Designing a minibinder against a bacterial DUF86 domain-containing protein

The target is a bacterial DUF86 domain-containing protein.

Target sequence: MVFREESVIERLKKLEEVLAKLGERARITLEEYQRDTDARWIIERGLELGSSAILDIGNHVLAGAFQISVEEYEQILERLREKGVISPDLHSELRGLGGFRNILVHGYLTLNPDLVYEHYRRALRSFPRFIAEIERWLAQRGT

Starting binder: MSEKKKELLKLFKEFDKKFKKGNKEQRRRLYYNMVASVNAFDVEGSDEIVINLWEIYKGDEEQREKAVKKVLKILN

Predicted starting complex, target first:
């Protein structure tokens, strides 16, 4: 099986688009977030798309470069750490991303805006770090 | 402590110089690498620094100049 770096690069570009949208409101306070329904919808959707992109990129790397198939989202991040694709610190920062993504997709009746805002603040740091670490891994892998 | 902030300040000043002269792809790589550096040092104010790095990357010249000043203030 031949690993296709271009497929990962395409997905990283998509994640960058999502991150750009999330970044537009980076200075929003918790109080403003709680009052602003439009902001909540945009940020919830951006976090859903961004977390899904991260998990998709991870799964693509595992399948293509390591011939690994996993059943659960959290296993994707763990296997990326085990294979040295992402650092232990980044893995720790992304812990619970799969569960949170599921809440965004399926749990709208139980969606806590304070919890979403907390994840949003973390994503503003962790999503760019994920992009940097994947790109570093691609460069080190080199052909 | 003060030594971590001094080293990060040095890295940020190098980032700022290279960013001003860089093309679009060079600026992109500098941004993502600088965010990774800020996260690794994890000094007081790192969350605010990352927000301002985004403004340097995507903002216009005026927004960039303001964001640079804010980062320098946090690291000094």
């Amino acid at each position: 099986m031949v690993f296709r770096e271009e497929s990962v690069i395409e997905r990283l570009k998509k994640l960058e688009e999502v991150l750009a949208k999330l970044g537009e409101r980076a200075r929003i306070t918790l109080e403003e977030y709680q009052r602003d329904t439009d902001a909540r919808w945009i940020i919830e959707r951006g976090l859903e798309l961004g977390s899904s992109a991260i998990l998709d990129i991870g799964n693509h790397v595992l399948a293509g470069a390591f011939q690994i198939s996993v059943e659960e989202y959290e296993q994707i991040l763990e296997r990326l750490r085990e294979k040295g694709v992402i650092s232990p610190d980044l893995h720790s920062e992304l812990r619970g991303l799969g569960g949170f993504r599921n809440i965004l997709v399926h749990g709208y009746l139980t969606l806590n805006p304070d919890l979403v805002y907390e994840h949003y603040r973390r994503a503003l740091r962790s999503f760019p770090r994920f992009i940097a670490e994947i790109e570093r891994w691609l460069a080190q892998r080199g052909t | 402590m003060s030594e971590k902030k001094k080293e990060l300040l040095k890295l940020f000043k190098e980032f700022d110089k290279k960013f001003k002269k860089g093309n679009k792809e060079q600026r992109r790589r500098l941004y993502y690498n600088m965010v990774a550096s800020v996260n690794a040092f994890d000094v007081e104010g790192s969350d605010e620094i990352v927000i301002n790095l985004w403004e340097i990357y995507k903002g216009d010249e005026e927004q960039r100049e303001k964001a640079v000043k804010k980062v320098l203030k946090i690291l000094n």

All structures and binding effects here are computed predictions, not measurements.

Trial 1. The swap R28V falls in binder helix 2, where R28 forms salt bridges with target E16 and E135. Note that R28V is predicted to weaken affinity for the target. The variant has no reliable bound position, probably because a short, neutral valine cannot pair with those glutamates. The starting design remains the running best.

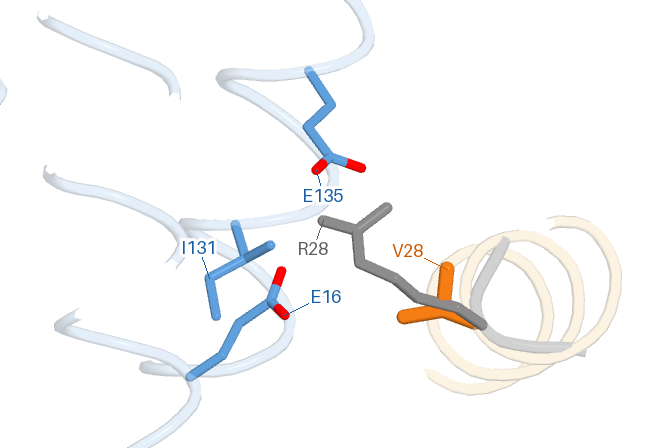
R28V, overlaid on the earlier design's pose near target E16, I131 and E135, with the old side chain gray, the new one orange and target residues blue. The close-ups each come from a single predicted structure, whose polar contacts are dashed; only those that persist from model to model count as bonds in the text.

Trial 2. E48R reverses a charge in binder helix 3, where E48 pairs with target R27. What E48R produces in the model is weaker binding. No dependable placement emerges, and the likely cause is that an attraction to R27 becomes a repulsion. E48 stays.

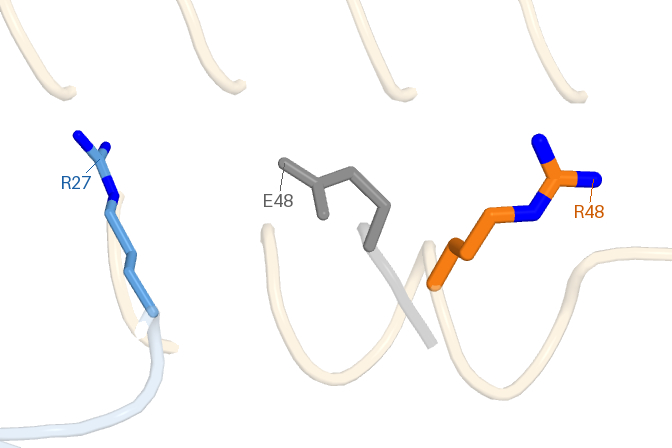
E48R beside target R27.

Trial 3. N39Y alters helix 2, where binder N39 hydrogen-bonds to target R125, including its backbone, and lies against R125 and R129. Compared with the running best, N39Y produces looser predicted binding. The docking becomes uncertain, suggesting that a bulky ring suits this polar spot poorly. The swap is dropped.

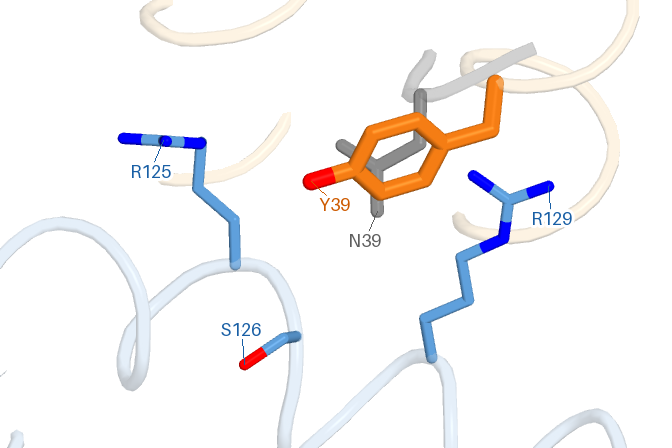
N39Y with target R125, S126 and R129.

Trial 4. N52L+E65K changes binder N52, which hydrogen-bonds to target R27 from helix 3, and E65, which makes no lasting target contact from helix 4. This pair is predicted to improve affinity. L52 only grazes R27, and K65 likewise has no lasting contact. The contacts do not explain the gain, and neither swap can be credited alone. Both enter the running best.

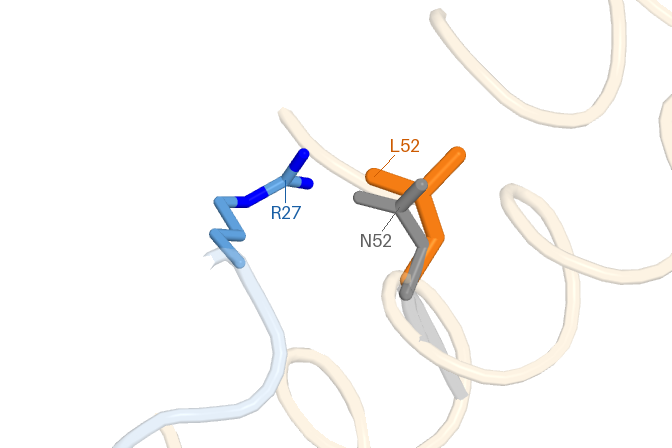
N52L beside target R27.

Trial 5. R28E+Y32T changes two residues of binder helix 2. R28 pairs with target E16 and E135, while Y32 rests on E16, P128, I131 and A132. What the pair produces is much weaker predicted binding. The model cannot place the variant with confidence. An acid facing glutamates and the loss of a broad ring could each contribute. Neither swap is kept.

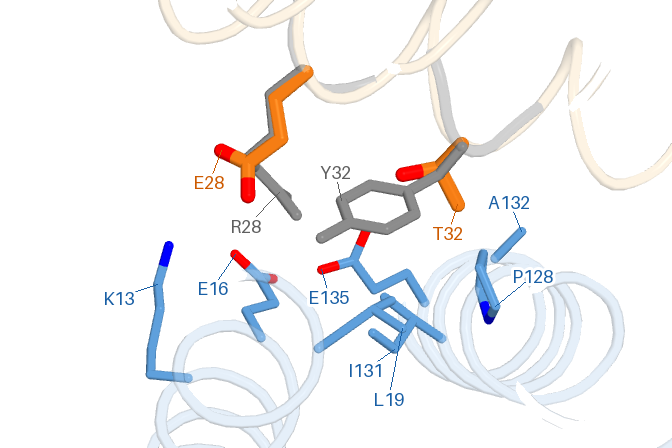
R28E+Y32T, overlaid on the earlier design's pose near target E16, P128, I131, A132 and E135.

Trial 6. Y31F+N33F involves the fringe of helix 2, where binder Y31 brushes target P128 and N33 brushes A132 and R136. Against the running best, the pair produces looser computed binding. Neither phenylalanine holds a contact. Binder Y32 loses target A132, while binder W54 trades A20 for L19, A26 and a hydrogen bond to the L124 backbone. The binder may sit differently, but the effects of the two swaps cannot be separated. Both are dropped.

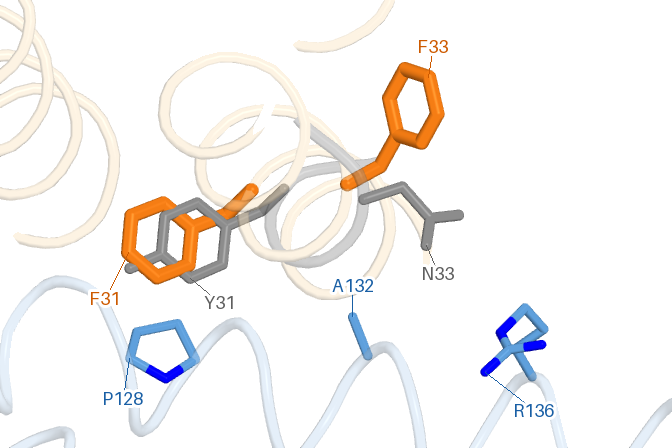
Y31F+N33F with target P128, A132 and R136.

Trial 7. A36T enlarges a helix 2 residue that lightly touches target R129 and A132. The swap is predicted to weaken affinity. T36 keeps the same light contacts, and binder W54 gains target L19, so the contacts offer no clear cause. Threonine's poorer fit to helices may matter. A36 stays.

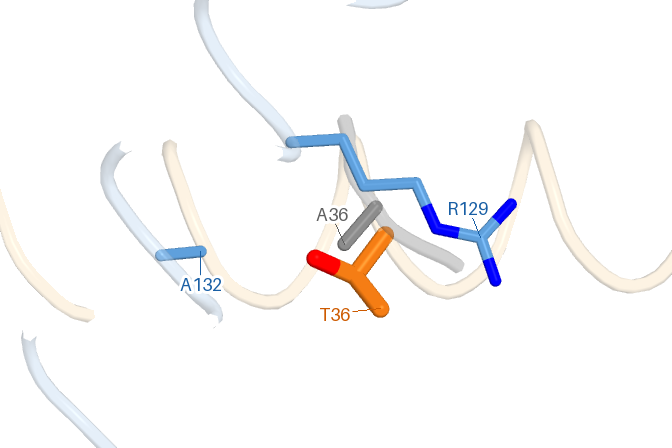
A36T with target R129 and A132.

Trial 8. A40Y places a ring in binder helix 2, where A40 just reaches target R129. What A40Y produces in the model is tighter binding. Y40 skims both D89 and R129 of the target. Its ring and hydroxyl may cover a little more of this polar edge, though such light contacts are a thin explanation. A40Y joins the running best.

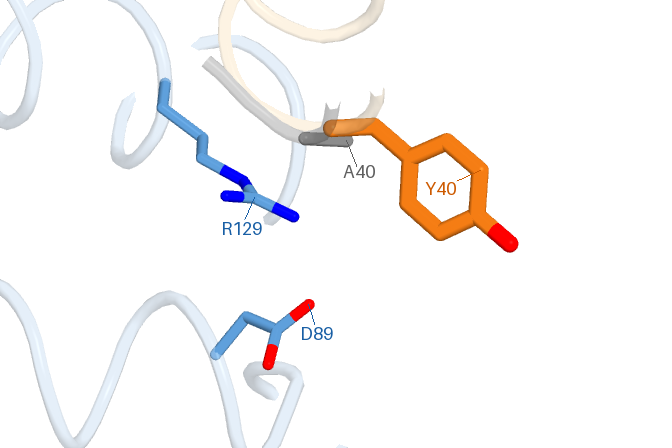
A40Y with target D89 and R129.

Trial 9. N39E puts an acid in place of binder N39, which hydrogen-bonds to target R125 and lies against R125 and R129. Compared with the running best, N39E produces looser predicted binding. E39 keeps the packing and forms a salt bridge with R125, but loses the original hydrogen bonds and sits near the like-charged target E93. The longer side chain may position its charge poorly. The swap is dropped.

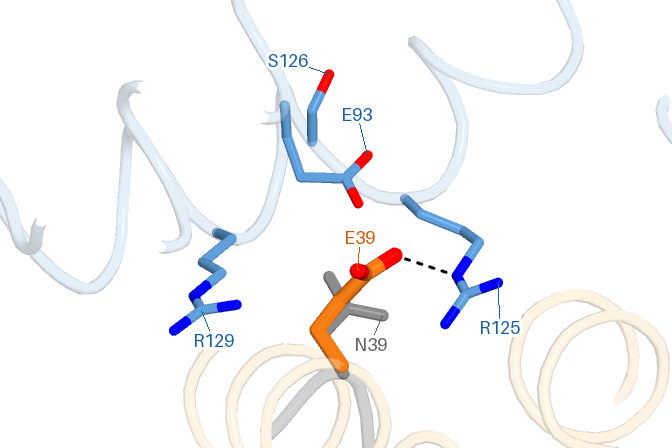
N39E with target E93, R125, S126 and R129.

Trial 10. N33Q+D47W changes binder N33, in faint contact with target A132 and R136, and D47, which forms a salt bridge from helix 3 to target R125. The pair is predicted to weaken affinity sharply. No trustworthy bound arrangement results. Losing the D47 charge is a plausible cause, although this trial does not isolate it. Neither swap is kept.

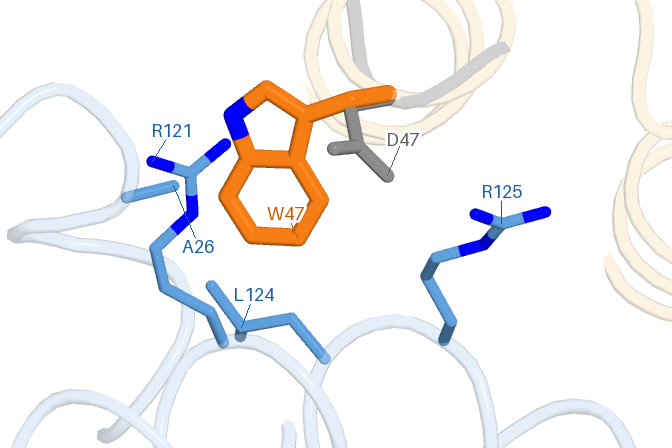
D47W with target A26, R121, L124 and R125.

Trial 11. W54H shrinks the ring that binder helix 3 lays over target A20 and G23. What W54H produces is much weaker computed binding. The binder's position is no longer well defined. Alanine and glycine leave an open patch on the target helix, which tryptophan probably covers better than the smaller, more polar histidine. W54 stays.

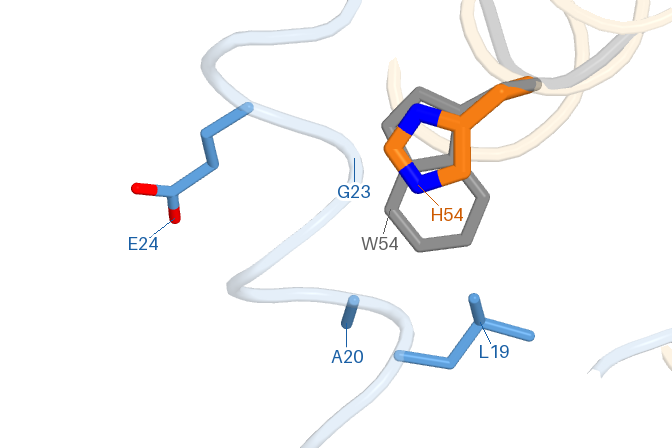
W54H with target L19, A20, G23 and E24.

Trial 12. E48W puts an aromatic residue where binder E48 forms its salt bridge with target R27. Relative to the running best, it produces far looser predicted binding. The model finds no convincing placement. Tryptophan can stack against arginine, but that apparently does not substitute for the charge here. The swap is discarded.

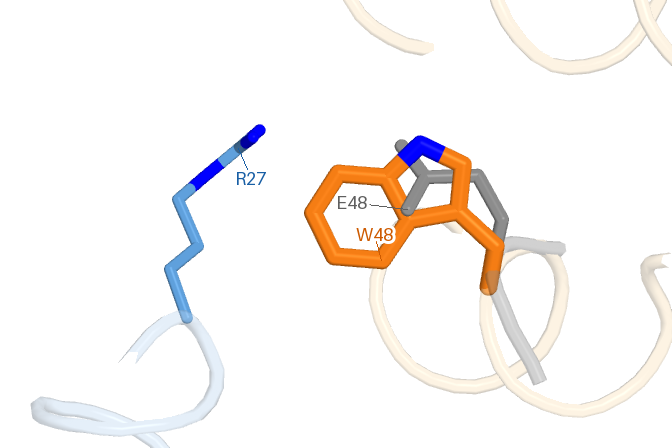
E48W beside target R27.

Trial 13. E48V replaces the same partner of target R27 with a small hydrophobic residue. Note that E48V is predicted to weaken affinity greatly. Again the docking is unreliable. Basic, bulky and small replacements all fare worse, which points to the missing negative charge as the shared cause. E48 stays.

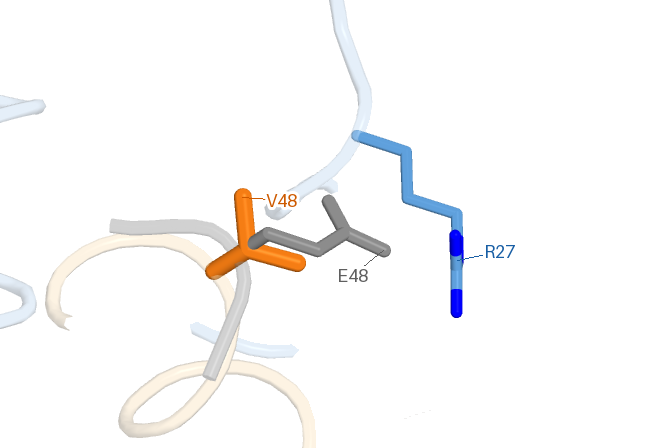
E48V beside target R27.

Trial 14. I51A trims a residue of binder helix 3 that nestles against target A26 and R27. What I51A produces in the model is much weaker binding. The variant lacks a settled position. Isoleucine probably supplies nonpolar bulk against this target loop that a methyl group cannot match. I51 is retained.

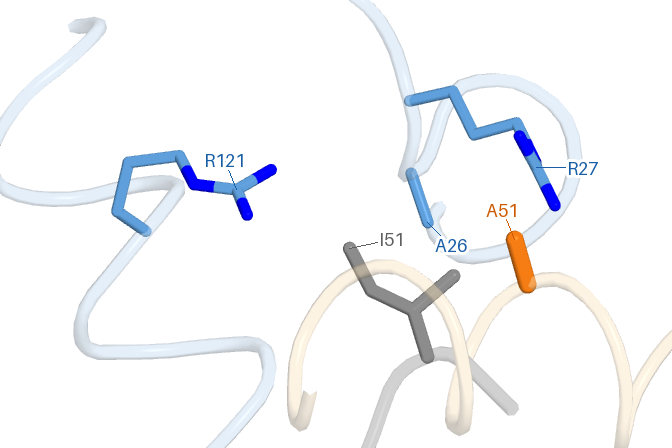
I51A with target A26, R27 and R121.

Trial 15. D47N keeps the shape of binder D47, which pairs with target R125, but removes its charge. Compared with the running best, D47N produces far looser predicted binding. N47 still reaches R125, through a hydrogen bond in place of the salt bridge. Since size hardly changes, the charge itself appears to matter. D47 stays.

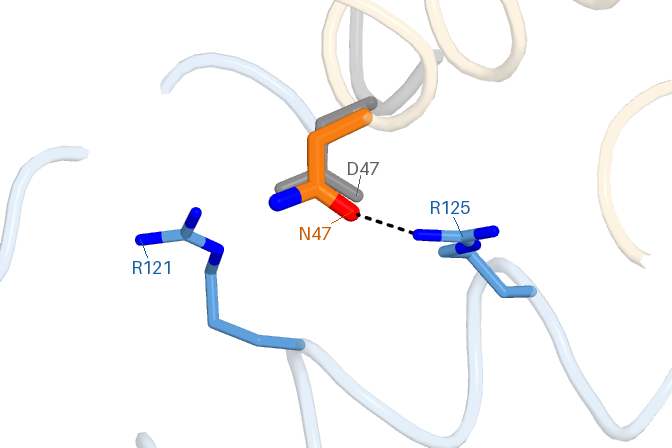
D47N with target R121 and R125.

Trial 16. N39D adds a charge at similar size where binder N39 hydrogen-bonds to target R125 and rests against R125 and R129. The swap is predicted to improve affinity greatly. D39 forms salt bridges with R125 and R129, keeps the packing and has a backbone hydrogen bond with R125. Binder A36 now also presses against R129. Target E93 is close, as it is for E39, but the shorter acid engages R129 too. Together with the tyrosine result, this suggests that the site needs both compact size and negative charge. N39D joins the running best.

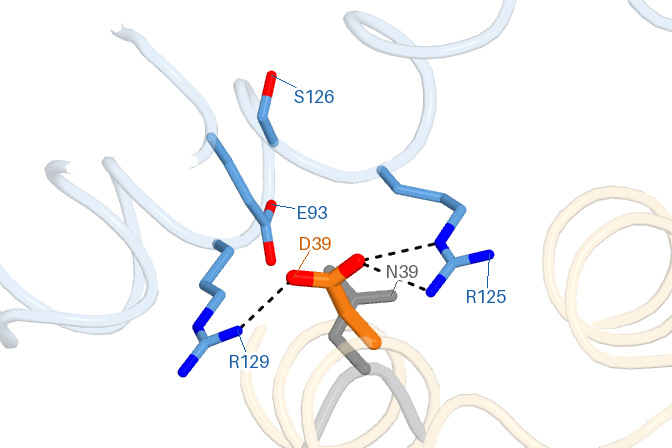
N39D with target E93, R125, S126 and R129.

Trial 17. Y32L+I51A reduces binder Y32, which lies on target E16, P128 and I131, and I51, which lies on A26 and R27. What the pair produces is much weaker predicted binding. L32 loses E16, while A51 still meets A26 and R27. Binder R28, V35 and V50 gain packing on target E16, R125 and L124 respectively, but the D39 backbone hydrogen bond and the E48 salt bridge disappear. I51A alone is already costly in trial 14, so the share due to Y32L is unknown. Both are dropped.

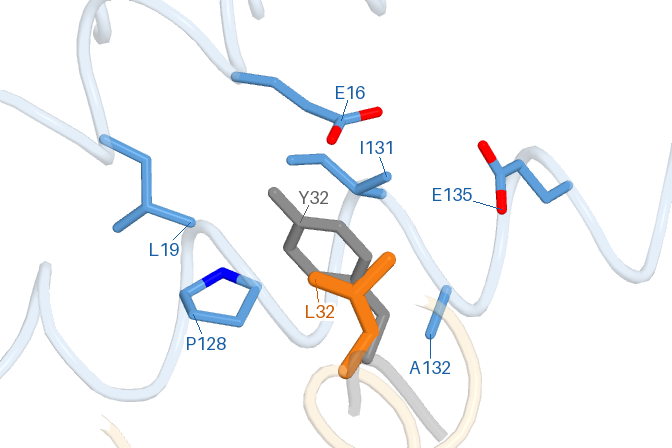
Y32L with target E16, L19, P128, I131, A132 and E135.

Trial 18. E55R reverses the charge of binder E55, which forms a salt bridge from helix 3 to target R27. Against the running best, it produces far looser computed binding. R55 lies against R27, and binder K70 is now close to R27 too. This cluster of positive charges probably repels where the glutamate attracts. E55 stays.

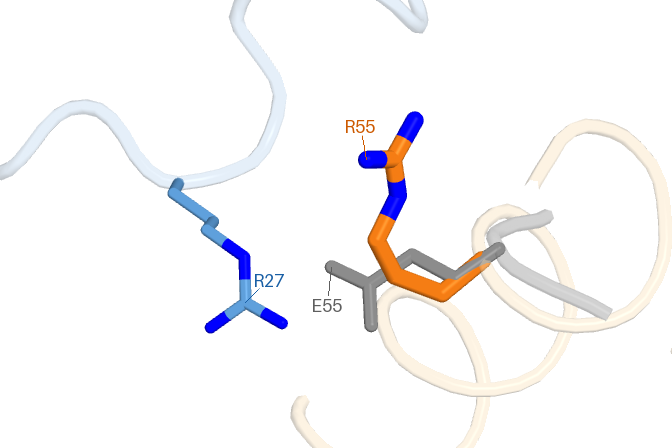
E55R beside target R27.

The best design overall comes from trial 16 and carries N39D+A40Y+N52L+E65K. It is predicted to bind far better than the starting design, and its interface is modelled with confidence.

Final binder: MSEKKKELLKLFKEFDKKFKKGNKEQRRRLYYNMVASVDYFDVEGSDEIVILLWEIYKGDEEQRKKAVKKVLKILN

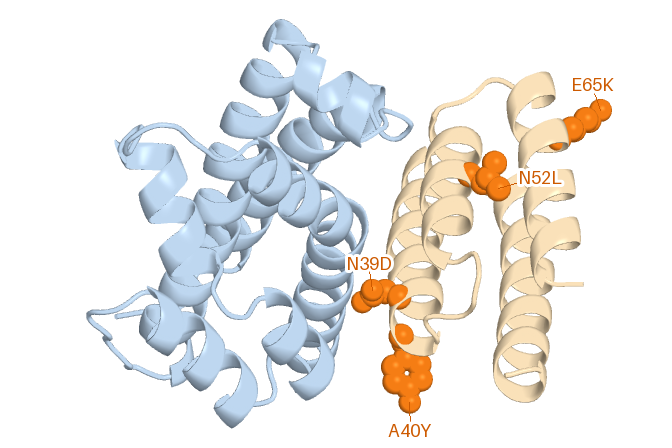
The whole final complex, with the target pale blue, the binder pale orange and the side chains that differ from the start as orange spheres.

The predictions favor a binder that meets this target's arginines with acids. Binder D39 engages target R125 and R129, D47 pairs with R125, and E48 and E55 pair with R27. Length matters at position 39, where aspartate is favored over glutamate. The charges run the other way at target E16 and E135, which call for a long basic residue such as binder R28.

The predictions also favor substantial nonpolar side chains, with binder W54 over target A20 and G23 and I51 against A26 and R27. Tyrosine at binder position 40 helps at the edge. Binder Y32 covers target P128 and I131, though it is never changed alone, and the contacts of V35 with P128 and of D42 and V50 with R125 are untested. What the predictions disfavor is neutralizing or reversing the tested salt bridges, placing positive charge near target R27, putting a long or bulky residue at binder position 39, and shrinking I51 or W54.